# Fitting a minibinder to Cgi121

The surface covered here belongs to Cgi121, a KEOPS complex subunit from Methanosarcinaceae. It centres on a helix of mixed hydrophobic and charged side chains, flanked by a strand and another helix. A 78-residue minibinder lies across it, mainly using its own first helix. Every structure and binding effect described is calculated, not observed.

Target sequence: MNTDEISILSGRFLIDDLPVFLQSLNDFSSKHNIKIQGFDARKIIDIDHLLFSIHRARESFSNGVNEAKDIGLEVLRFSSGQRKIDKSFSMGLIQGENRSVFVFFGASEECVQKAENAFKAEFGLSDFPEISPEEKKPFLMKQFDITEDELQTVGETRIKDLVLERVALVDVTR

Starting binder: SLSINDRLMLAGYKIRFFVKKKFPKIITPEERAKLDELHKEITKVVNDPKATLEEKEKVEEKALKYVEKLEEKVKKAQ

Folding the sequences together gives this model.
Amino acid sequence: MNTDEISILSGRFLIDDLPVFLQSLNDFSSKHNIKIQGFDARKIIDIDHLLFSIHRARESFSNGVNEAKDIGLEVLRFSSGQRKIDKSFSMGLIQGENRSVFVFFGASEECVQKAENAFKAEFGLSDFPEISPEEKKPFLMKQFDITEDELQTVGETRIKDLVLERVALVDVTR
Amino acid sequence: SLSINDRLMLAGYKIRFFVKKKFPKIITPEERAKLDELHKEITKVVNDPKATLEEKEKVEEKALKYVEKLEEKVKKAQ
Repeated sequence: MNTDEISILSGRFLIDDLPVFLQSLNDFSSKHNIKIQGFDARKIIDIDHLLFSIHRARESFSNGVNEAKDIGLEVLRFSSGQRKIDKSFSMGLIQGENRSVFVFFGASEECVQKAENAFKAEFGLSDFPEISPEEKKPFLMKQFDITEDELQTVGETRIKDLVLERVALVDVTR
Repeated sequence: SLSINDRLMLAGYKIRFFVKKKFPKIITPEERAKLDELHKEITKVVNDPKATLEEKEKVEEKALKYVEKLEEKVKKAQ
């Protein structure tokens, strides 16, 4: 499947049954011939976080060293700062109320745009106000294992640099 | 901190995001052509084994400055 094009959509919604919802996502993806990955918006610092993670995931596939076989899961892995796929699900959708970012991957701009529009219509997404940096901070620190001491050392305004560094180093650590 | 090539590739992805999508009503044809030109410059310098760090940093600075200008334009229009 050609996944050269992306589209990004944010939305708030309620998941009553996570396995059923994930199956619905999978069915939608197959129907529209795309890939979709959902992310917890509280743990995405900004669009640069997602775009860099996409870059790293595509590089991983190009070099044949990808851990996930699906581009969406590989992006989830890098965005989470986790080397192991099972730990990267902490960045994903949860049971209950979600404020999410979805990335659509497809063969063309038309394909991903049509899929995004169909997704909005089918899945009952509503808008949500941008999540403040203050609200995101504790989620980011827990997700990326950032301590108060580390943040004080580099400066409070540098939390984005720490997140991006974690993404950059996913496959480097031992 | 990210390597210079990682930073250039991130800048390139940001340009592709603007060129291909979200703001066709806000971004003029001239601005889109400039974004395309900047993307080509990034690709060229990343793939040039003779490109110096200084040359790469200049391309990065030019691309990011222009993208930031367009991001600001989009925010004002919304």

Each mutant is compared with the reference, the best design so far. "Position" always refers to the binder, and names such as D48 belong to the target unless called the binder's.

## Along the target helix from D48 to H55

The first mutant combines N to E at position 5, Y to E at position 13 and K to R at position 14. The asparagine has no steady contact, the tyrosine rests on H55, and the lysine lies against L51 and D48, forming a salt bridge with the latter. When these mutations are applied, predicted binding strengthens, and this becomes the reference. Arginine keeps the bridge, though near the positive K160. Glutamate 13 only grazes L51, and position 5 stays free. No single mutation can take the credit.

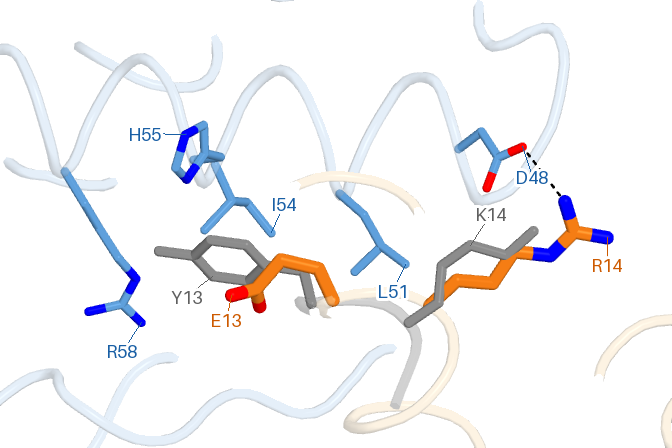
K to R at position 14 and Y to E at position 13 near D48, L51, H55 and R58, with old side chains gray, new ones orange and target residues blue. Only one of the repeated predictions is pictured each time, with dashes for its possible hydrogen bonds; the description keeps to bonds found in a majority of the models.

K to E at position 22 replaces a lysine that brushes E109. Predicted affinity comes out about even, so the reference stays. The glutamate finds no steady partner, suggesting that the original contact matters little.

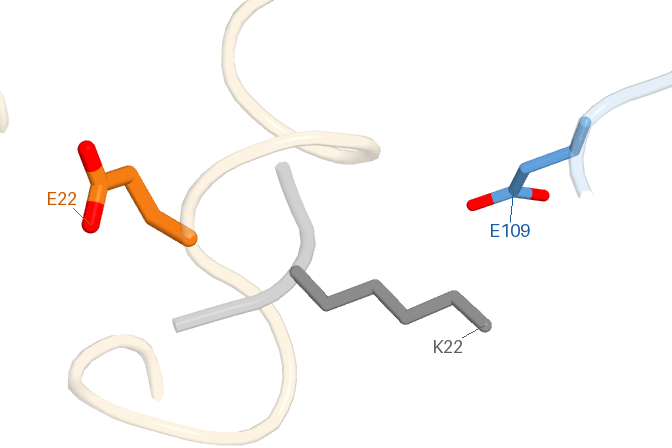
K to E at position 22, beside E109.

Next come L to I at position 2, which rests on F52 and L164, and R to Q at position 14, the partner of D48. Swapped into the reference, they impair modelled binding. Isoleucine keeps both neighbours, while glutamine offers D48 only a hydrogen bond. The lost charge pairing is the likelier cause, though it is not isolated.

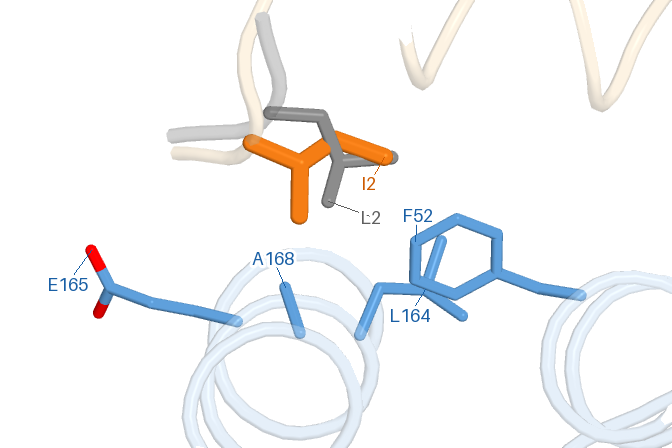
L to I at position 2, with F52, L164, E165 and A168.

R to F at position 14 alters that same partner of D48, this time alone. Binding is expected to fall far below the reference. No reliable pose emerges, plausibly because a nonpolar ring cannot compensate the aspartate's charge.

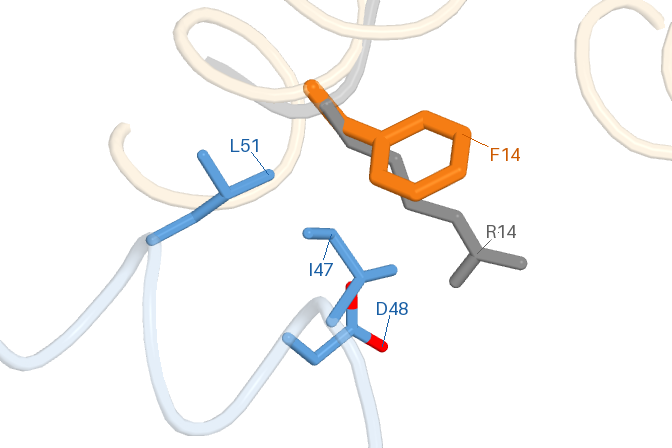
R to F at position 14, with I47, D48 and L51.

## The hydrophobic patches on either side of L51

E to D at position 13, which grazes L51, accompanies F to R at position 17, whose ring nestles among I6, I8, I47 and L51. Introduce both and you get a steep decline in predicted binding. The placement becomes uncertain. Arginine probably suits this greasy patch poorly, but aspartate, a weak helix former, may contribute.

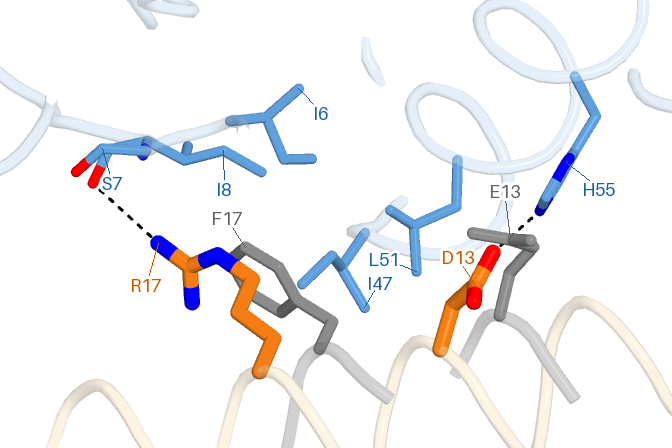
F to R at position 17 and E to D at position 13, with I6, I8, I47, L51 and H55.

Another mutant carries L to A at position 2, R to L at position 14 and F to K at position 17. The old residues cover F52 and L164, pair with D48, and fill the isoleucine patch, respectively. Edited this way, the binder is predicted to bind far less strongly. It has no dependable pose, and with three contact sites altered, the blame cannot be divided.

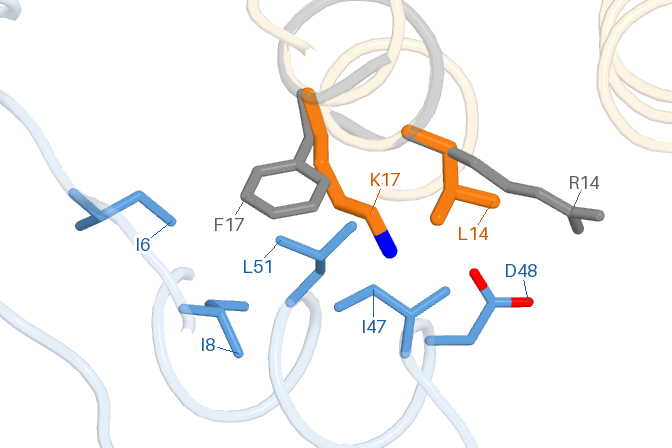
F to K at position 17 and R to L at position 14, laid onto the earlier pose near I6, I8, I47, D48 and L51.

L to E at position 10 replaces a leucine seated against D48, L51 and F52, while K to A at position 20 replaces a salt-bridge partner of the target's E5. With both applied, modelled binding weakens sharply. The binder cannot be placed with confidence. Burying an acid beside D48 is probably costly, and the missing bridge may add to it.

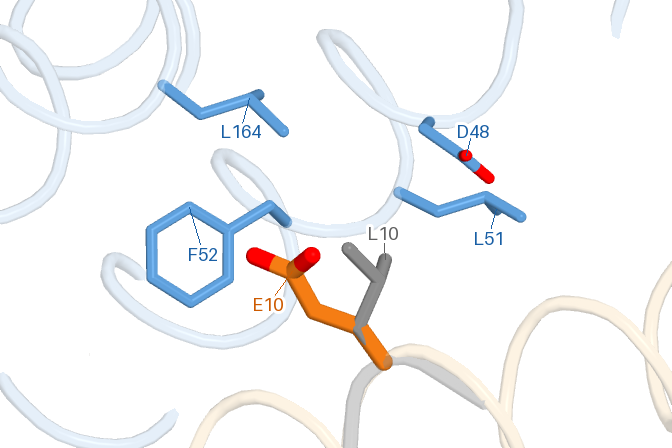
L to E at position 10, laid onto the earlier pose near D48, L51, F52 and L164.

L to M at position 10 changes the same leucine, together with K to F at position 22, the lysine skimming E109. Predicted affinity comes out behind the reference. Methionine retains only F52, the phenylalanine has no steady contact, and the binder's R14 and F17 lose some packing. Leucine's branched shape may fit this site better than a flexible chain.

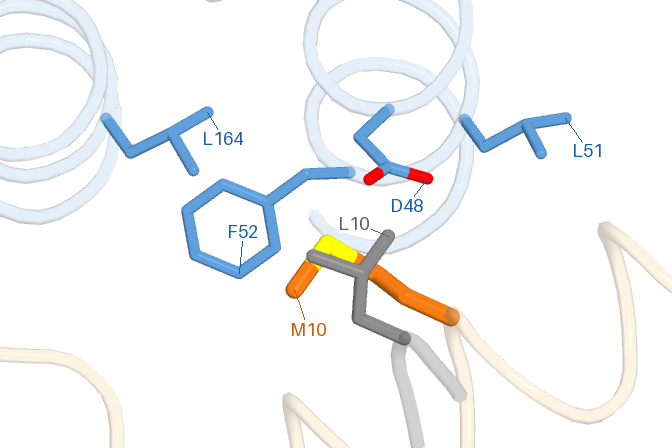
L to M at position 10, with D48, L51, F52 and L164.

F to M at position 17 and K to I at position 20 replace the ring in the isoleucine patch and the lysine paired with the target's E5. Swapped in together, they severely impair computed binding. No trustworthy pose remains. Hydrophobic character alone seems insufficient here, although either mutation could be responsible.

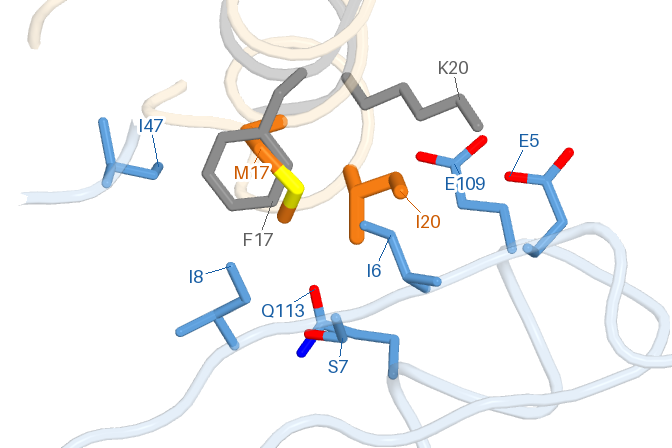
F to M at position 17 and K to I at position 20, with the target's E5, I6, S7, I8, I47 and E109.

## The binder's N-terminus and first helix

S to N at position 1, whose backbone hydrogen-bonds to E165, comes with F to E at position 17, in the isoleucine patch. Binding is expected to decrease relative to the reference. Asparagine hardly reaches E165, and glutamate keeps only I6. The binder's R16, K20 and K21 make new polar contacts along the target's strand, which may explain why a pose survives despite a charge at position 17.

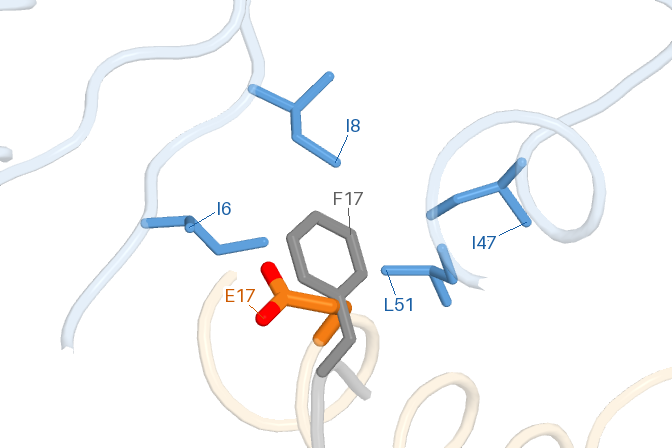
F to E at position 17, with I6, I8, I47 and L51.

S to N at position 1 now appears alone, at the residue bonded to E165. Introduce it and the prediction is a decline in binding. Asparagine merely skims R158 and E165, so the lost hydrogen bond may be the cause. The previous result therefore cannot be pinned on position 17 alone.

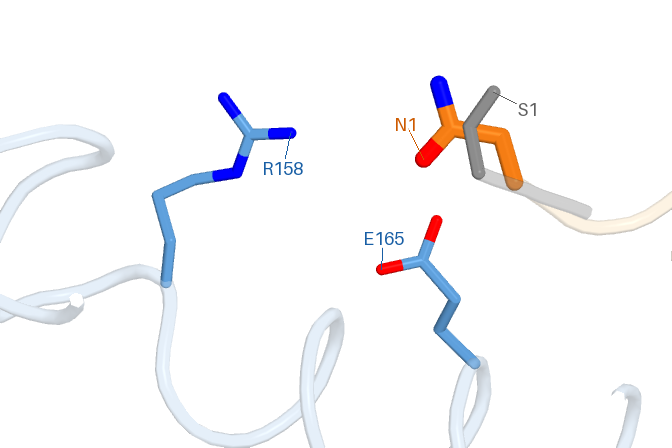
S to N at position 1, with R158 and E165.

L to Y at position 10, against D48, L51 and F52, is paired with K to R at position 22, near E109. So edited, the binder should bind much less strongly, by prediction. No convincing pose is found. Since position 22 tolerates even a charge reversal, tyrosine's bulk is the likelier problem.

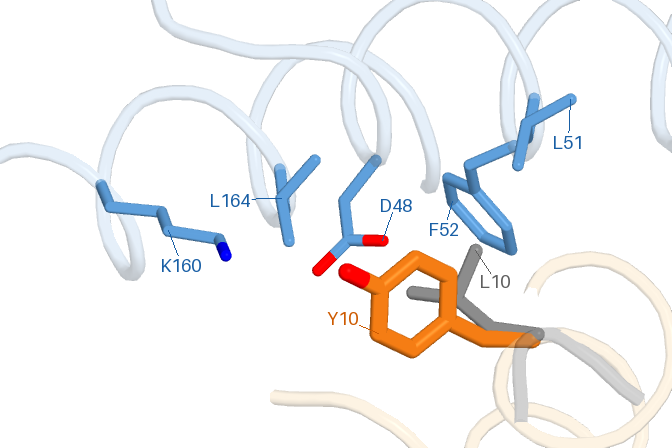
L to Y at position 10, laid onto the earlier pose near D48, L51, F52, K160 and L164.

M to G at position 9 removes a side chain lying on H55. When it is applied, predicted binding strengthens, making this the reference. Glycine scarcely meets H55, but the binder's R14 now reaches L51 and is no longer close to K160. Less bulk may let the helix settle differently, even though glycine usually destabilizes helices.

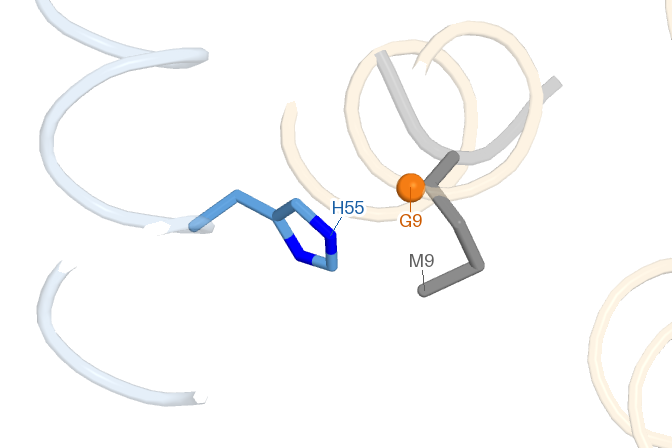
M to G at position 9, beside H55.

## Near the target's strand and beyond the interface

K to H at position 22, whose lysine now forms a salt bridge with E109, joins E to Q at position 68, which has no steady contact. Predicted affinity comes out ahead, and both are carried forward. Neither new residue holds onto the target, while the binder's K20 shifts from the target's E5 to I6 and S7. These contacts do not explain the gain.

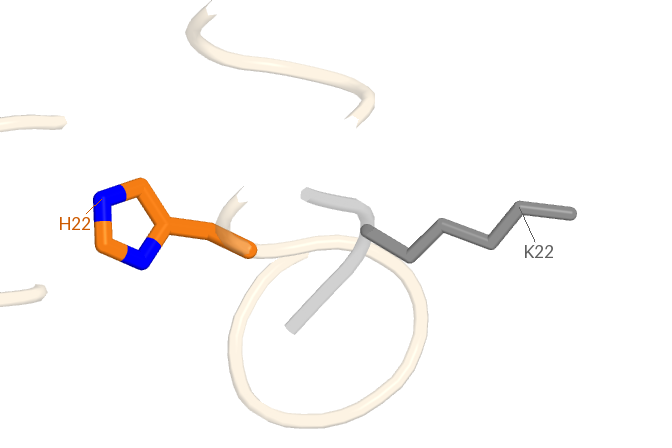
K to H at position 22, with the old binder laid onto the new pose and no target residue close enough to draw.

F to Y at position 17, currently against I8, I47 and L51, comes with E to H at position 60, which has no target partner. Swapped into the reference, the pair boosts modelled binding and is kept. Tyrosine preserves all three contacts, and histidine makes none. An aromatic ring appears to suit the patch, but the source of the gain is unresolved.

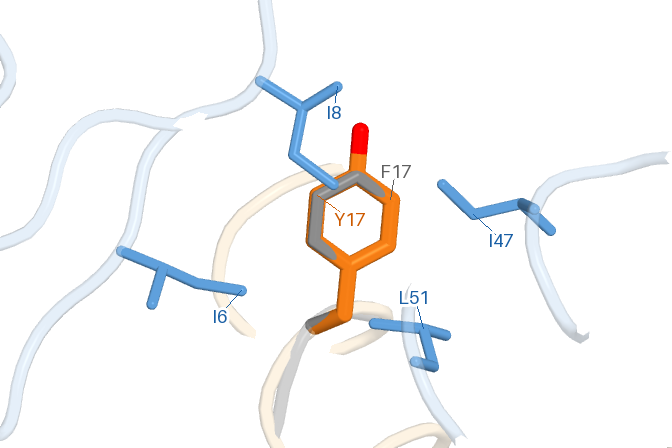
F to Y at position 17, with I6, I8, I47 and L51.

F to L at position 18, H to K at position 22 and K to A at position 65 all replace residues without steady target contacts. Binding is expected to stay roughly level, and the reference stands. The new lysine bonds to E116 and the backbone of I8, while the binder's E71 comes near the like-charged D48. These effects may cancel.

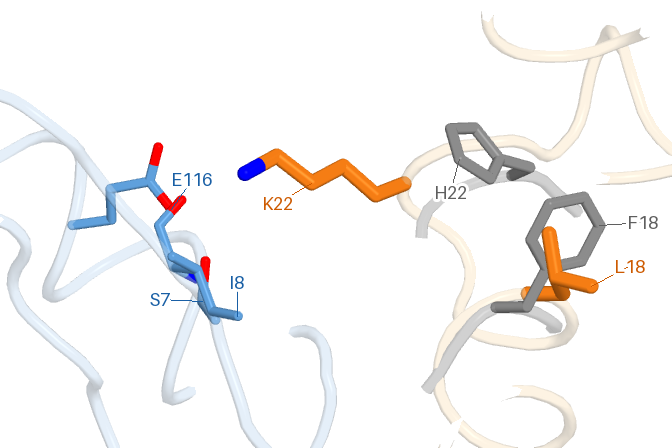
H to K at position 22 and F to L at position 18, with the old binder laid onto the new pose near S7, I8 and E116.

F to L at position 18 is also combined with D to N at position 36, neither site having a steady target contact. Introduce these and predicted binding declines. Both remain off the interface, but the binder's E71 again approaches D48, perhaps a repulsion that is now uncompensated.

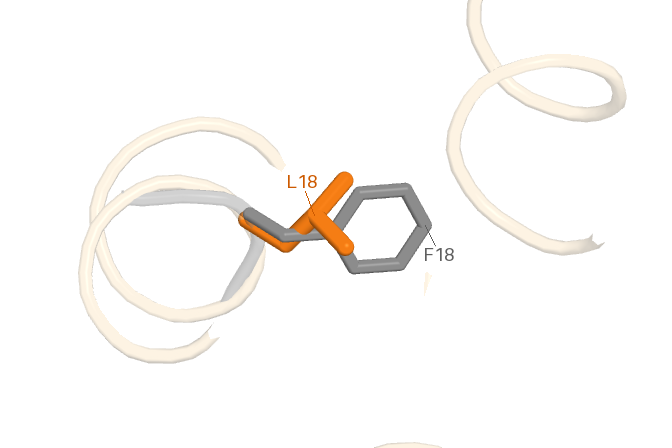
F to L at position 18, with no target residue close enough to draw.

## What Cgi121 asks of a binder

The best design is the reference that gained tyrosine 17 and histidine 60. Its predicted binding is far better than the starting binder's, and its interface is modelled with confidence.

Final binder: SLSIEDRLGLAGERIRYFVKKHFPKIITPEERAKLDELHKEITKVVNDPKATLEEKEKVHEKALKYVQKLEEKVKKAQ

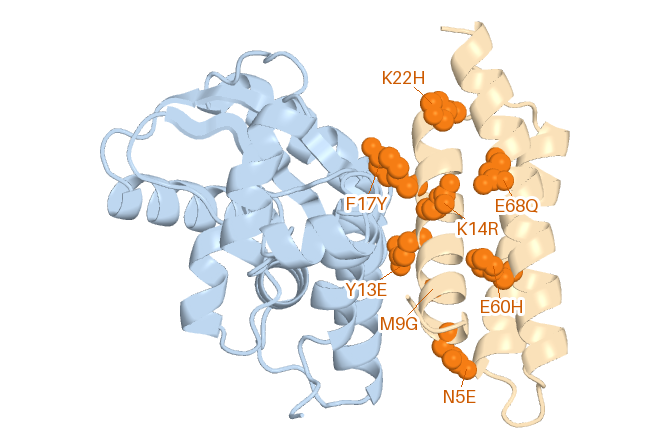
The final complex, with the target pale blue, the binder pale orange and side chains that differ from the start as orange spheres.

The predictions favor a hydrophobic stripe: leucine at position 2 on F52 and L164, leucine at position 10 on D48, L51 and F52, and an aromatic ring at position 17 on I8, I47 and L51. Beside it, they favor a positive residue at position 14 for D48, serine over asparagine at position 1, and glycine over methionine at position 9.

Complementary charges line the edges in the final model. The binder's D6 pairs with R56, its E13 with R58 and its R16 with the target's E5, while its K20 lies against I6. Their individual contributions are untested, and extra salt bridges at position 22 bring no evident benefit.

The predictions argue against removing the charge at position 14. More tentatively, because those mutations never come alone, they also argue against an acidic, bulkier or more flexible residue at position 10 and a non-aromatic one at position 17.